Biochemist: A histidine, the second of an adjacent pair on a helix, meets several binder side chains at this site. The target is a DUF7344 domain-containing protein from Halogeometricum.

Its sequence is: MNDTIATLADRDRRTVLSCLDDHSAAVDIETLAADVVAACDGTSRDEVSEEDRDAAMVRLHHVDLPKLQNAGFVDFDHETGTVRRRRRGGTARPSPALSD

The starting 84-residue minibinder is: MTPEEHLQILLAQFDEEEPDNARAFERLFRLVVENPQMSEEELKRRLEAGRREFPGEEQKRNRRKFDLYFKLLSGLRRRLRAAQ

How do they fit together?

Structural biologist: That histidine is target H62, contacted by binder F14, K65 and Y69. The binder uses its first helix, the following loop and its fourth helix. All structures and outcomes here are computed predictions, with no assay behind them. Each step is compared with the incumbent, the best design so far.

Biochemist: How would you classify H6E with L10V: enhancing, neutral or detrimental?

Structural biologist: Strongly detrimental to predicted affinity. In the first helix, H6 rests against target E51, and L10 against target D54 and A55. The variant cannot be placed reliably. Glutamate might repel E51, but the two mutations are not separated here.

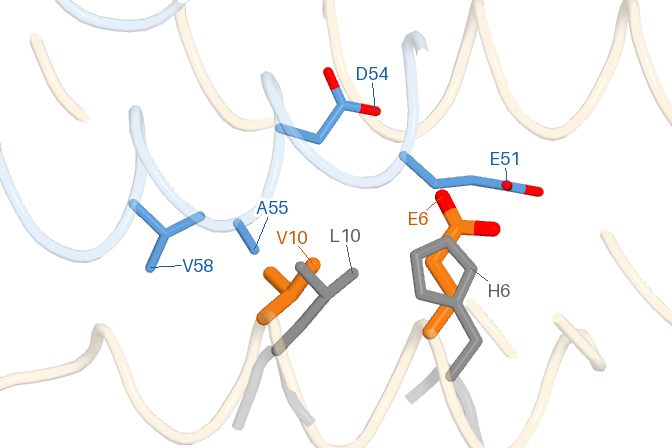
H6E and L10V overlaid on the earlier pose, with old side chains gray, new ones orange, and target E51, D54, A55 and V58 blue. Only one of the repeated predictions is pictured each time, with dashes for its possible hydrogen bonds; the text goes by what most predictions agree on, which may be fewer bonds.

Biochemist: Can the D15L variant out-bind the incumbent?

Structural biologist: No, it is predicted to fall far short. Loop residue D15 only grazes target H62, yet with leucine no convincing complex forms. So slight a contact doesn't explain the loss.

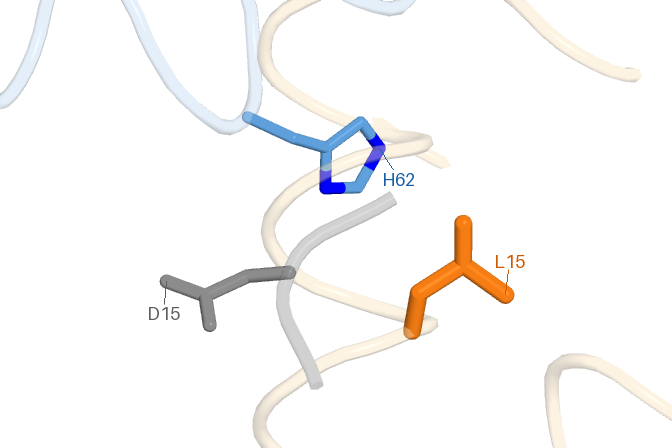
D15L overlaid on the earlier pose beside target H62.

Biochemist: Does L72I leave affinity intact?

Structural biologist: Predicted affinity actually increases, and L72I joins the incumbent. Both side chains lie against target D54 from the fourth helix. Isoleucine branches nearer the backbone and may fit that surface more snugly.

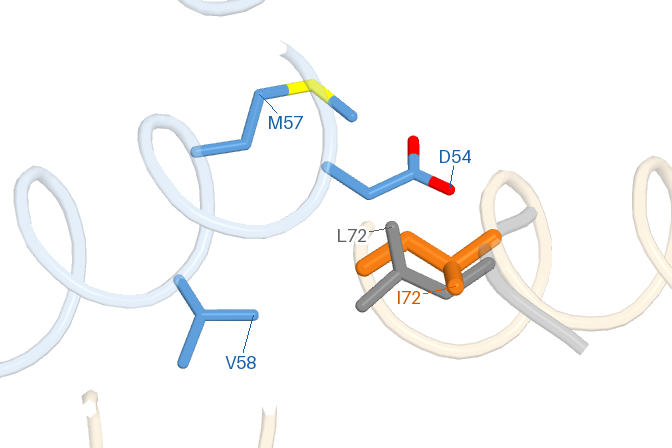
L72I with target D54, M57 and V58.

Biochemist: Consider D15P. Does it raise, lower or preserve binding?

Structural biologist: It raises predicted binding greatly and is carried forward. The incumbent's aspartate contacts target H62, while proline reaches V63 too. Binder R64 gains contacts with target H61 and G81, although binder E18 loses its hydrogen bond to H62. Proline restricts the backbone, so it may shape the loop in a way leucine cannot.

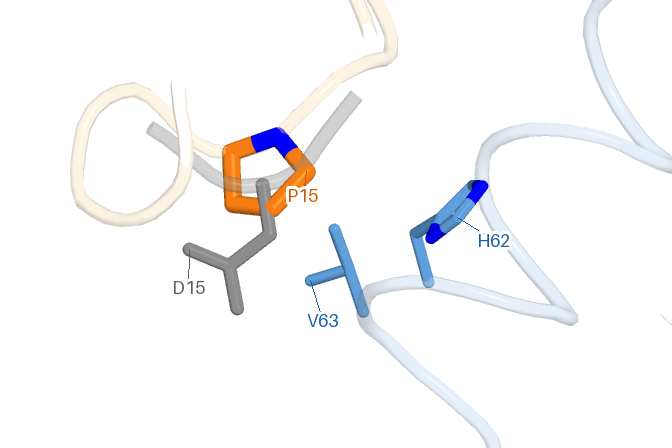
D15P with target H62 and V63.

Biochemist: Tell me whether I72R raises, lowers or preserves binding.

Structural biologist: It lowers predicted binding sharply. I72 sits against target D54 and M57, and arginine leaves the docking uncertain. Despite the nearby acid, this spot seems to suit a compact hydrophobic group.

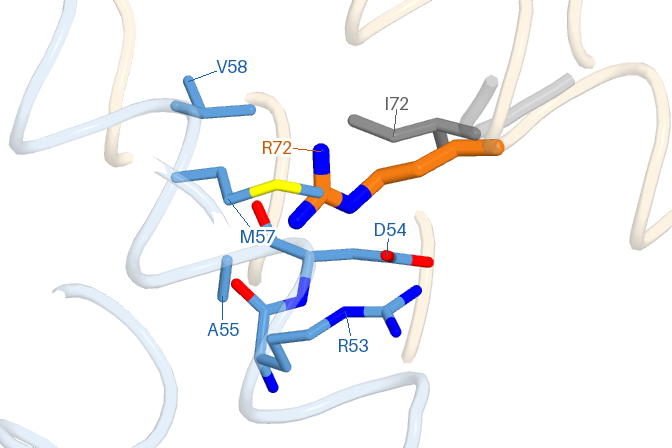
I72R overlaid on the earlier pose near target R53, D54 and M57.

Biochemist: Is F14S with R61M enhancing, neutral or detrimental?

Structural biologist: Highly detrimental, as modelled. Serine scarcely reaches target V58 and H62, which the F14 ring covers. Binder R61, in the fourth helix, hydrogen-bonds to the backbone of target H61 and touches target H78, whereas methionine finds no lasting partner. Binder N21 and R64 also lose contacts. Either mutation could be responsible.

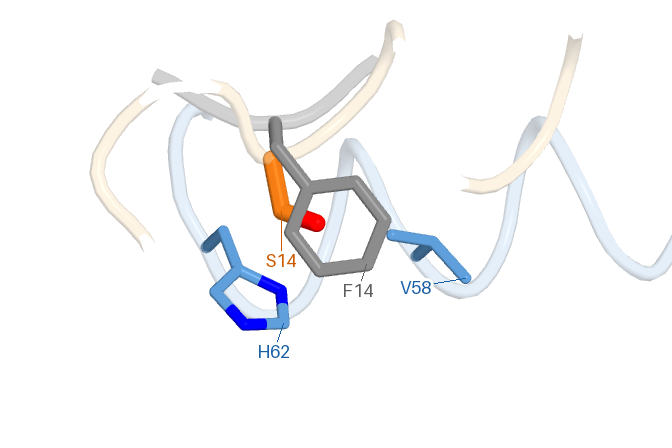
F14S with target V58 and H62.

Biochemist: Can K60F with L68Y out-bind the incumbent?

Structural biologist: No, its computed binding falls far short. Phenylalanine gives up the contact K60 makes with target E79. Tyrosine keeps L68's partners, target M57 and H61, adding V58 and a hydrogen bond to H62. Binder E18 also bonds to H62, but binder Y69 stops doing so, and P15 leaves target V63. The larger ring may displace its neighbours, though its effect isn't isolated.

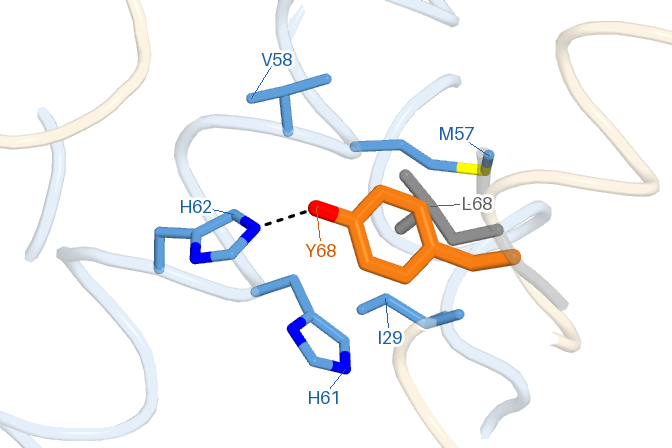
L68Y with target M57, V58, H61 and H62.

Biochemist: Does K60E leave affinity intact?

Structural biologist: No, predicted affinity drops. The contact with target E79 disappears, and binder R64 leaves target H61 and G81. A positive charge probably suits the approach to that acidic loop.

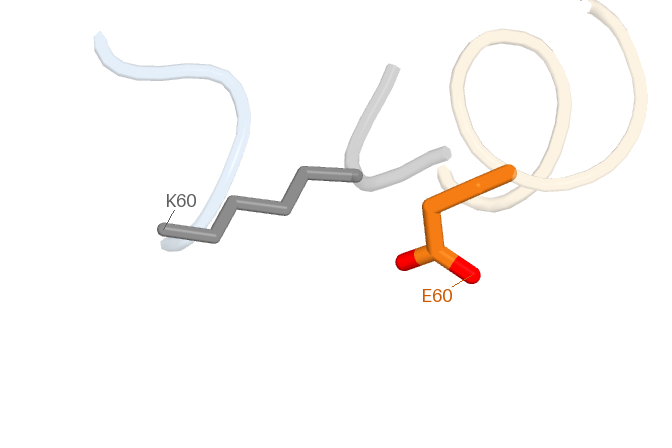
K60E, with the old binder overlaid on the new pose.

Biochemist: Consider R52E with R61E. What happens to binding?

Structural biologist: It is predicted to weaken. Binder position 52, in the third helix, has no stable target contact either way. E61 hydrogen-bonds to target H78 but lacks arginine's bond to the target H61 backbone. That may matter, though an indirect effect of R52E remains possible.

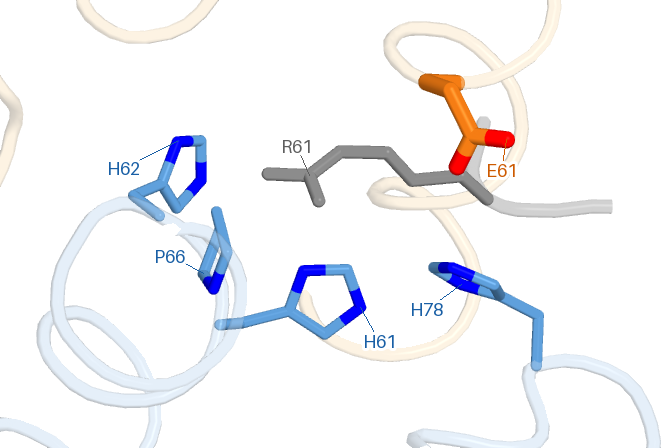
R61E with target H61, H62, P66 and H78.

Biochemist: Say whether R61N with I72K raises, lowers or preserves binding.

Structural biologist: It lowers expected binding severely. R61's contacts with target H61 and H78, and I72's with D54 and M57, give way to an unreliable placement. Lysine at 72 echoes the arginine step, but R61N may contribute too.

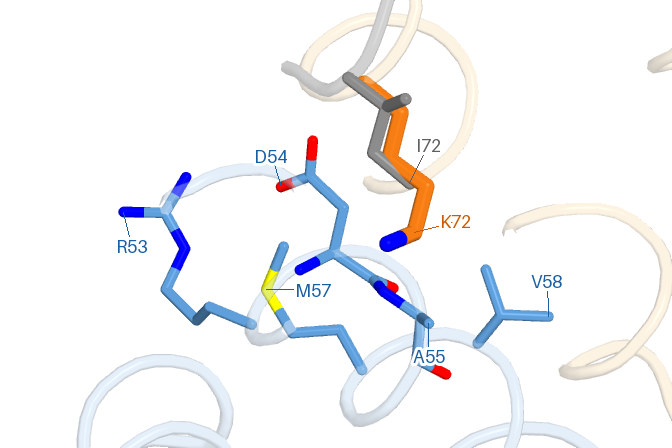
I72K overlaid on the earlier pose near target R53, D54 and M57.

Biochemist: How do you classify F14Y with G75A?

Structural biologist: Very detrimental in the prediction. F14 lies on target V58 and H62, while G75, in the fourth helix, just brushes target E50. The variant has no dependable binding arrangement. Either the added hydroxyl or the added methyl could cause crowding.

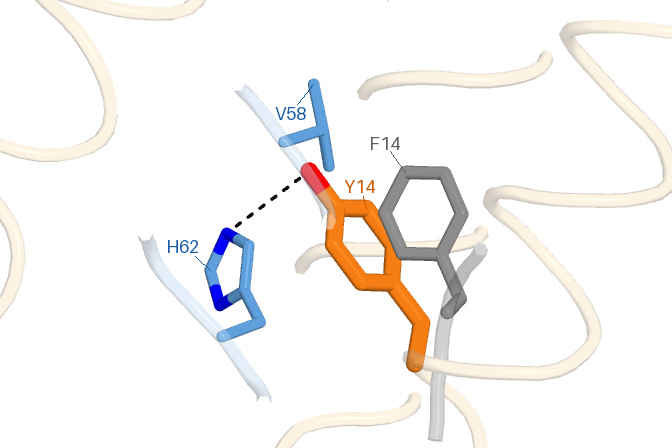
F14Y with target V58 and H62.

Biochemist: Can R64E with K65Y out-bind the incumbent?

Structural biologist: No, it is predicted to fall short. R64 touches target H61 and G81 and hydrogen-bonds to the backbone of H78 and E79; glutamate merely touches H78. Tyrosine retains K65's contacts with target H61 and H62. Losing arginine's hydrogen-bond donors is a plausible cause, though the pair leaves that open.

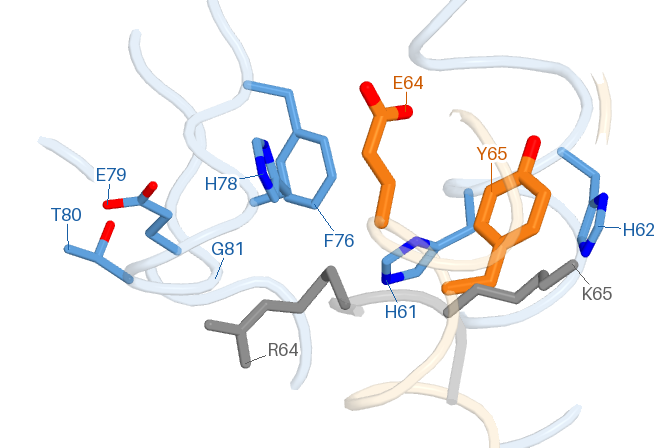
R64E and K65Y with target H61, H62, H78, E79 and G81.

Biochemist: Does affinity stay intact with R64N and L68Q?

Structural biologist: No, modelled affinity drops. Asparagine still reaches target H61 and the H78 backbone, but not E79 or G81. Glutamine keeps leucine's contacts with target M57 and H61. Shorter reach at 64 or added polarity at 68 could account for it.

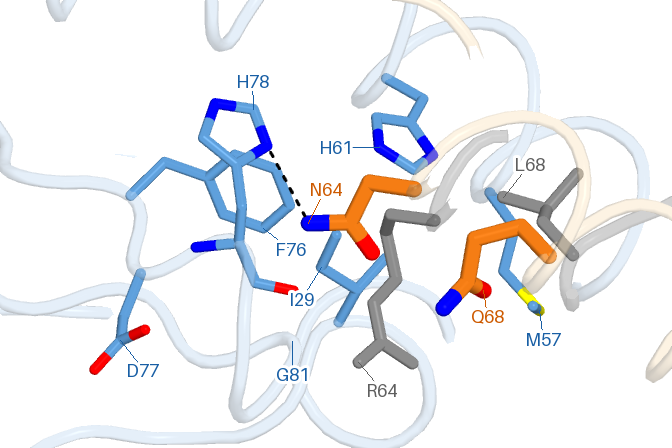
R64N and L68Q with target M57, H61, H78 and G81.

Biochemist: Consider Q13Y with P15M. Is binding raised, lowered or preserved?

Structural biologist: Greatly lowered, by prediction. Q13, in the first helix, meets target A55, V58 and R59, and P15 meets H62 and V63. No trustworthy complex emerges for the variant. A looser loop or tyrosine's bulk might be responsible.

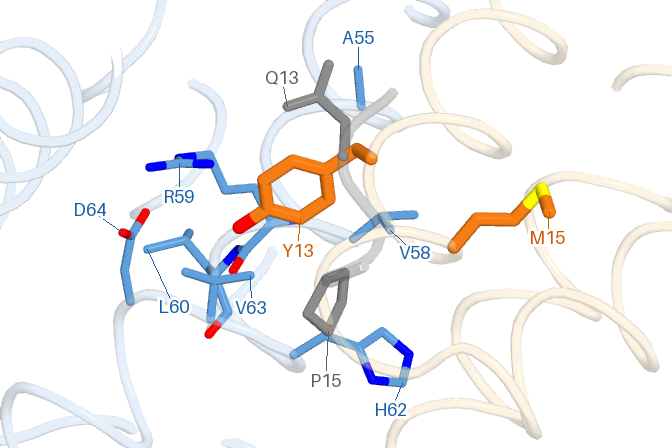
Q13Y and P15M overlaid on the earlier pose near target A55, V58, R59, H62 and V63.

Biochemist: Tell me what L68S with K71R does to binding.

Structural biologist: It roughly preserves predicted binding, so the incumbent stays. Serine trades packing against target M57 and H61 for a hydrogen bond to H61. Arginine maintains K71's salt bridge with target E30. The new bond may offset the lost packing.

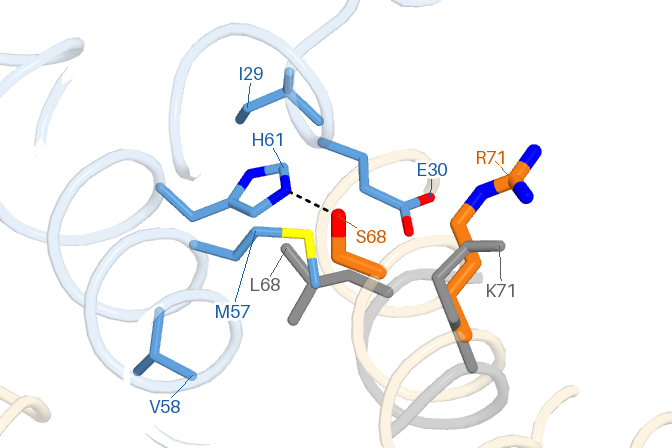
L68S and K71R with target E30, M57 and H61.

Biochemist: Is I9L with L10V enhancing, neutral or detrimental?

Structural biologist: Enhancing, as computed, and both mutations are kept. I9 hardly reaches target A55, whereas leucine settles against E51 and A55. V10 retains target D54 and A55 and adds V58. The first helix may seat better, though neither mutation earns the credit alone. This also casts suspicion on H6E in the first step, albeit in a different background.

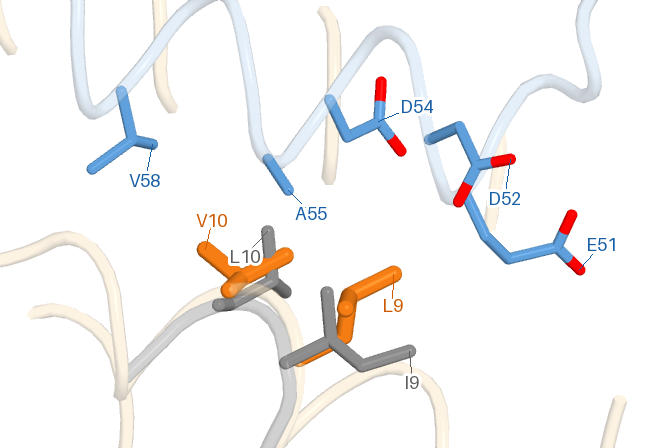
I9L and L10V with target E51, D54, A55 and V58.

Biochemist: Which design ranks highest overall?

Structural biologist: The one carrying I9L, L10V, D15P and L72I, predicted to bind far better than the start, with a confidently modelled interface.

Its sequence is: MTPEEHLQLVLAQFPEEEPDNARAFERLFRLVVENPQMSEEELKRRLEAGRREFPGEEQKRNRRKFDLYFKILSGLRRRLRAAQ

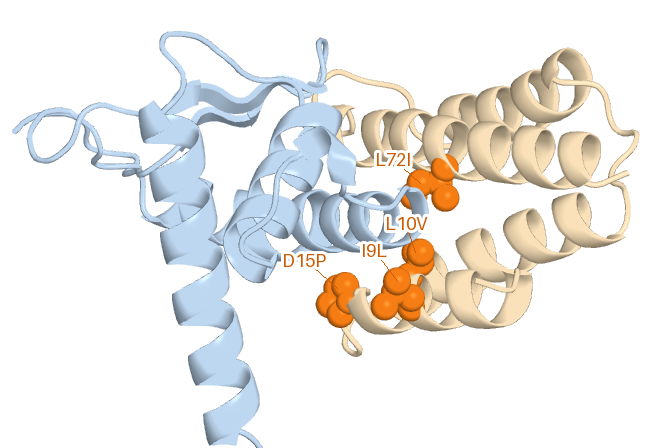
The final complex, with the target pale blue, the binder pale orange and side chains that differ from the start as orange spheres.

Biochemist: What does this target want from a binder?

Structural biologist: The predictions favor closely fitted nonpolar side chains along the target helix from E51 to V63: binder L9, V10, F14, P15 and I72. Proline at 15 and isoleucine at 72 have the clearest support, from single mutations.

Around these, they favor binder K60, K71 and R79 pairing with target E79, E30 and E50, respectively. Long arginines at binder 61 and 64 reach the target backbone, and binder Y69 hydrogen-bonds to target H62. Position 68 accepts leucine, or serine alongside K71R.

They disfavor leucine at 15, arginine at 72 and glutamate at 60. Less certainly, because those mutations come in pairs, they argue against an acid at 6, tyrosine at 68, and replacing F14, R61 or R64.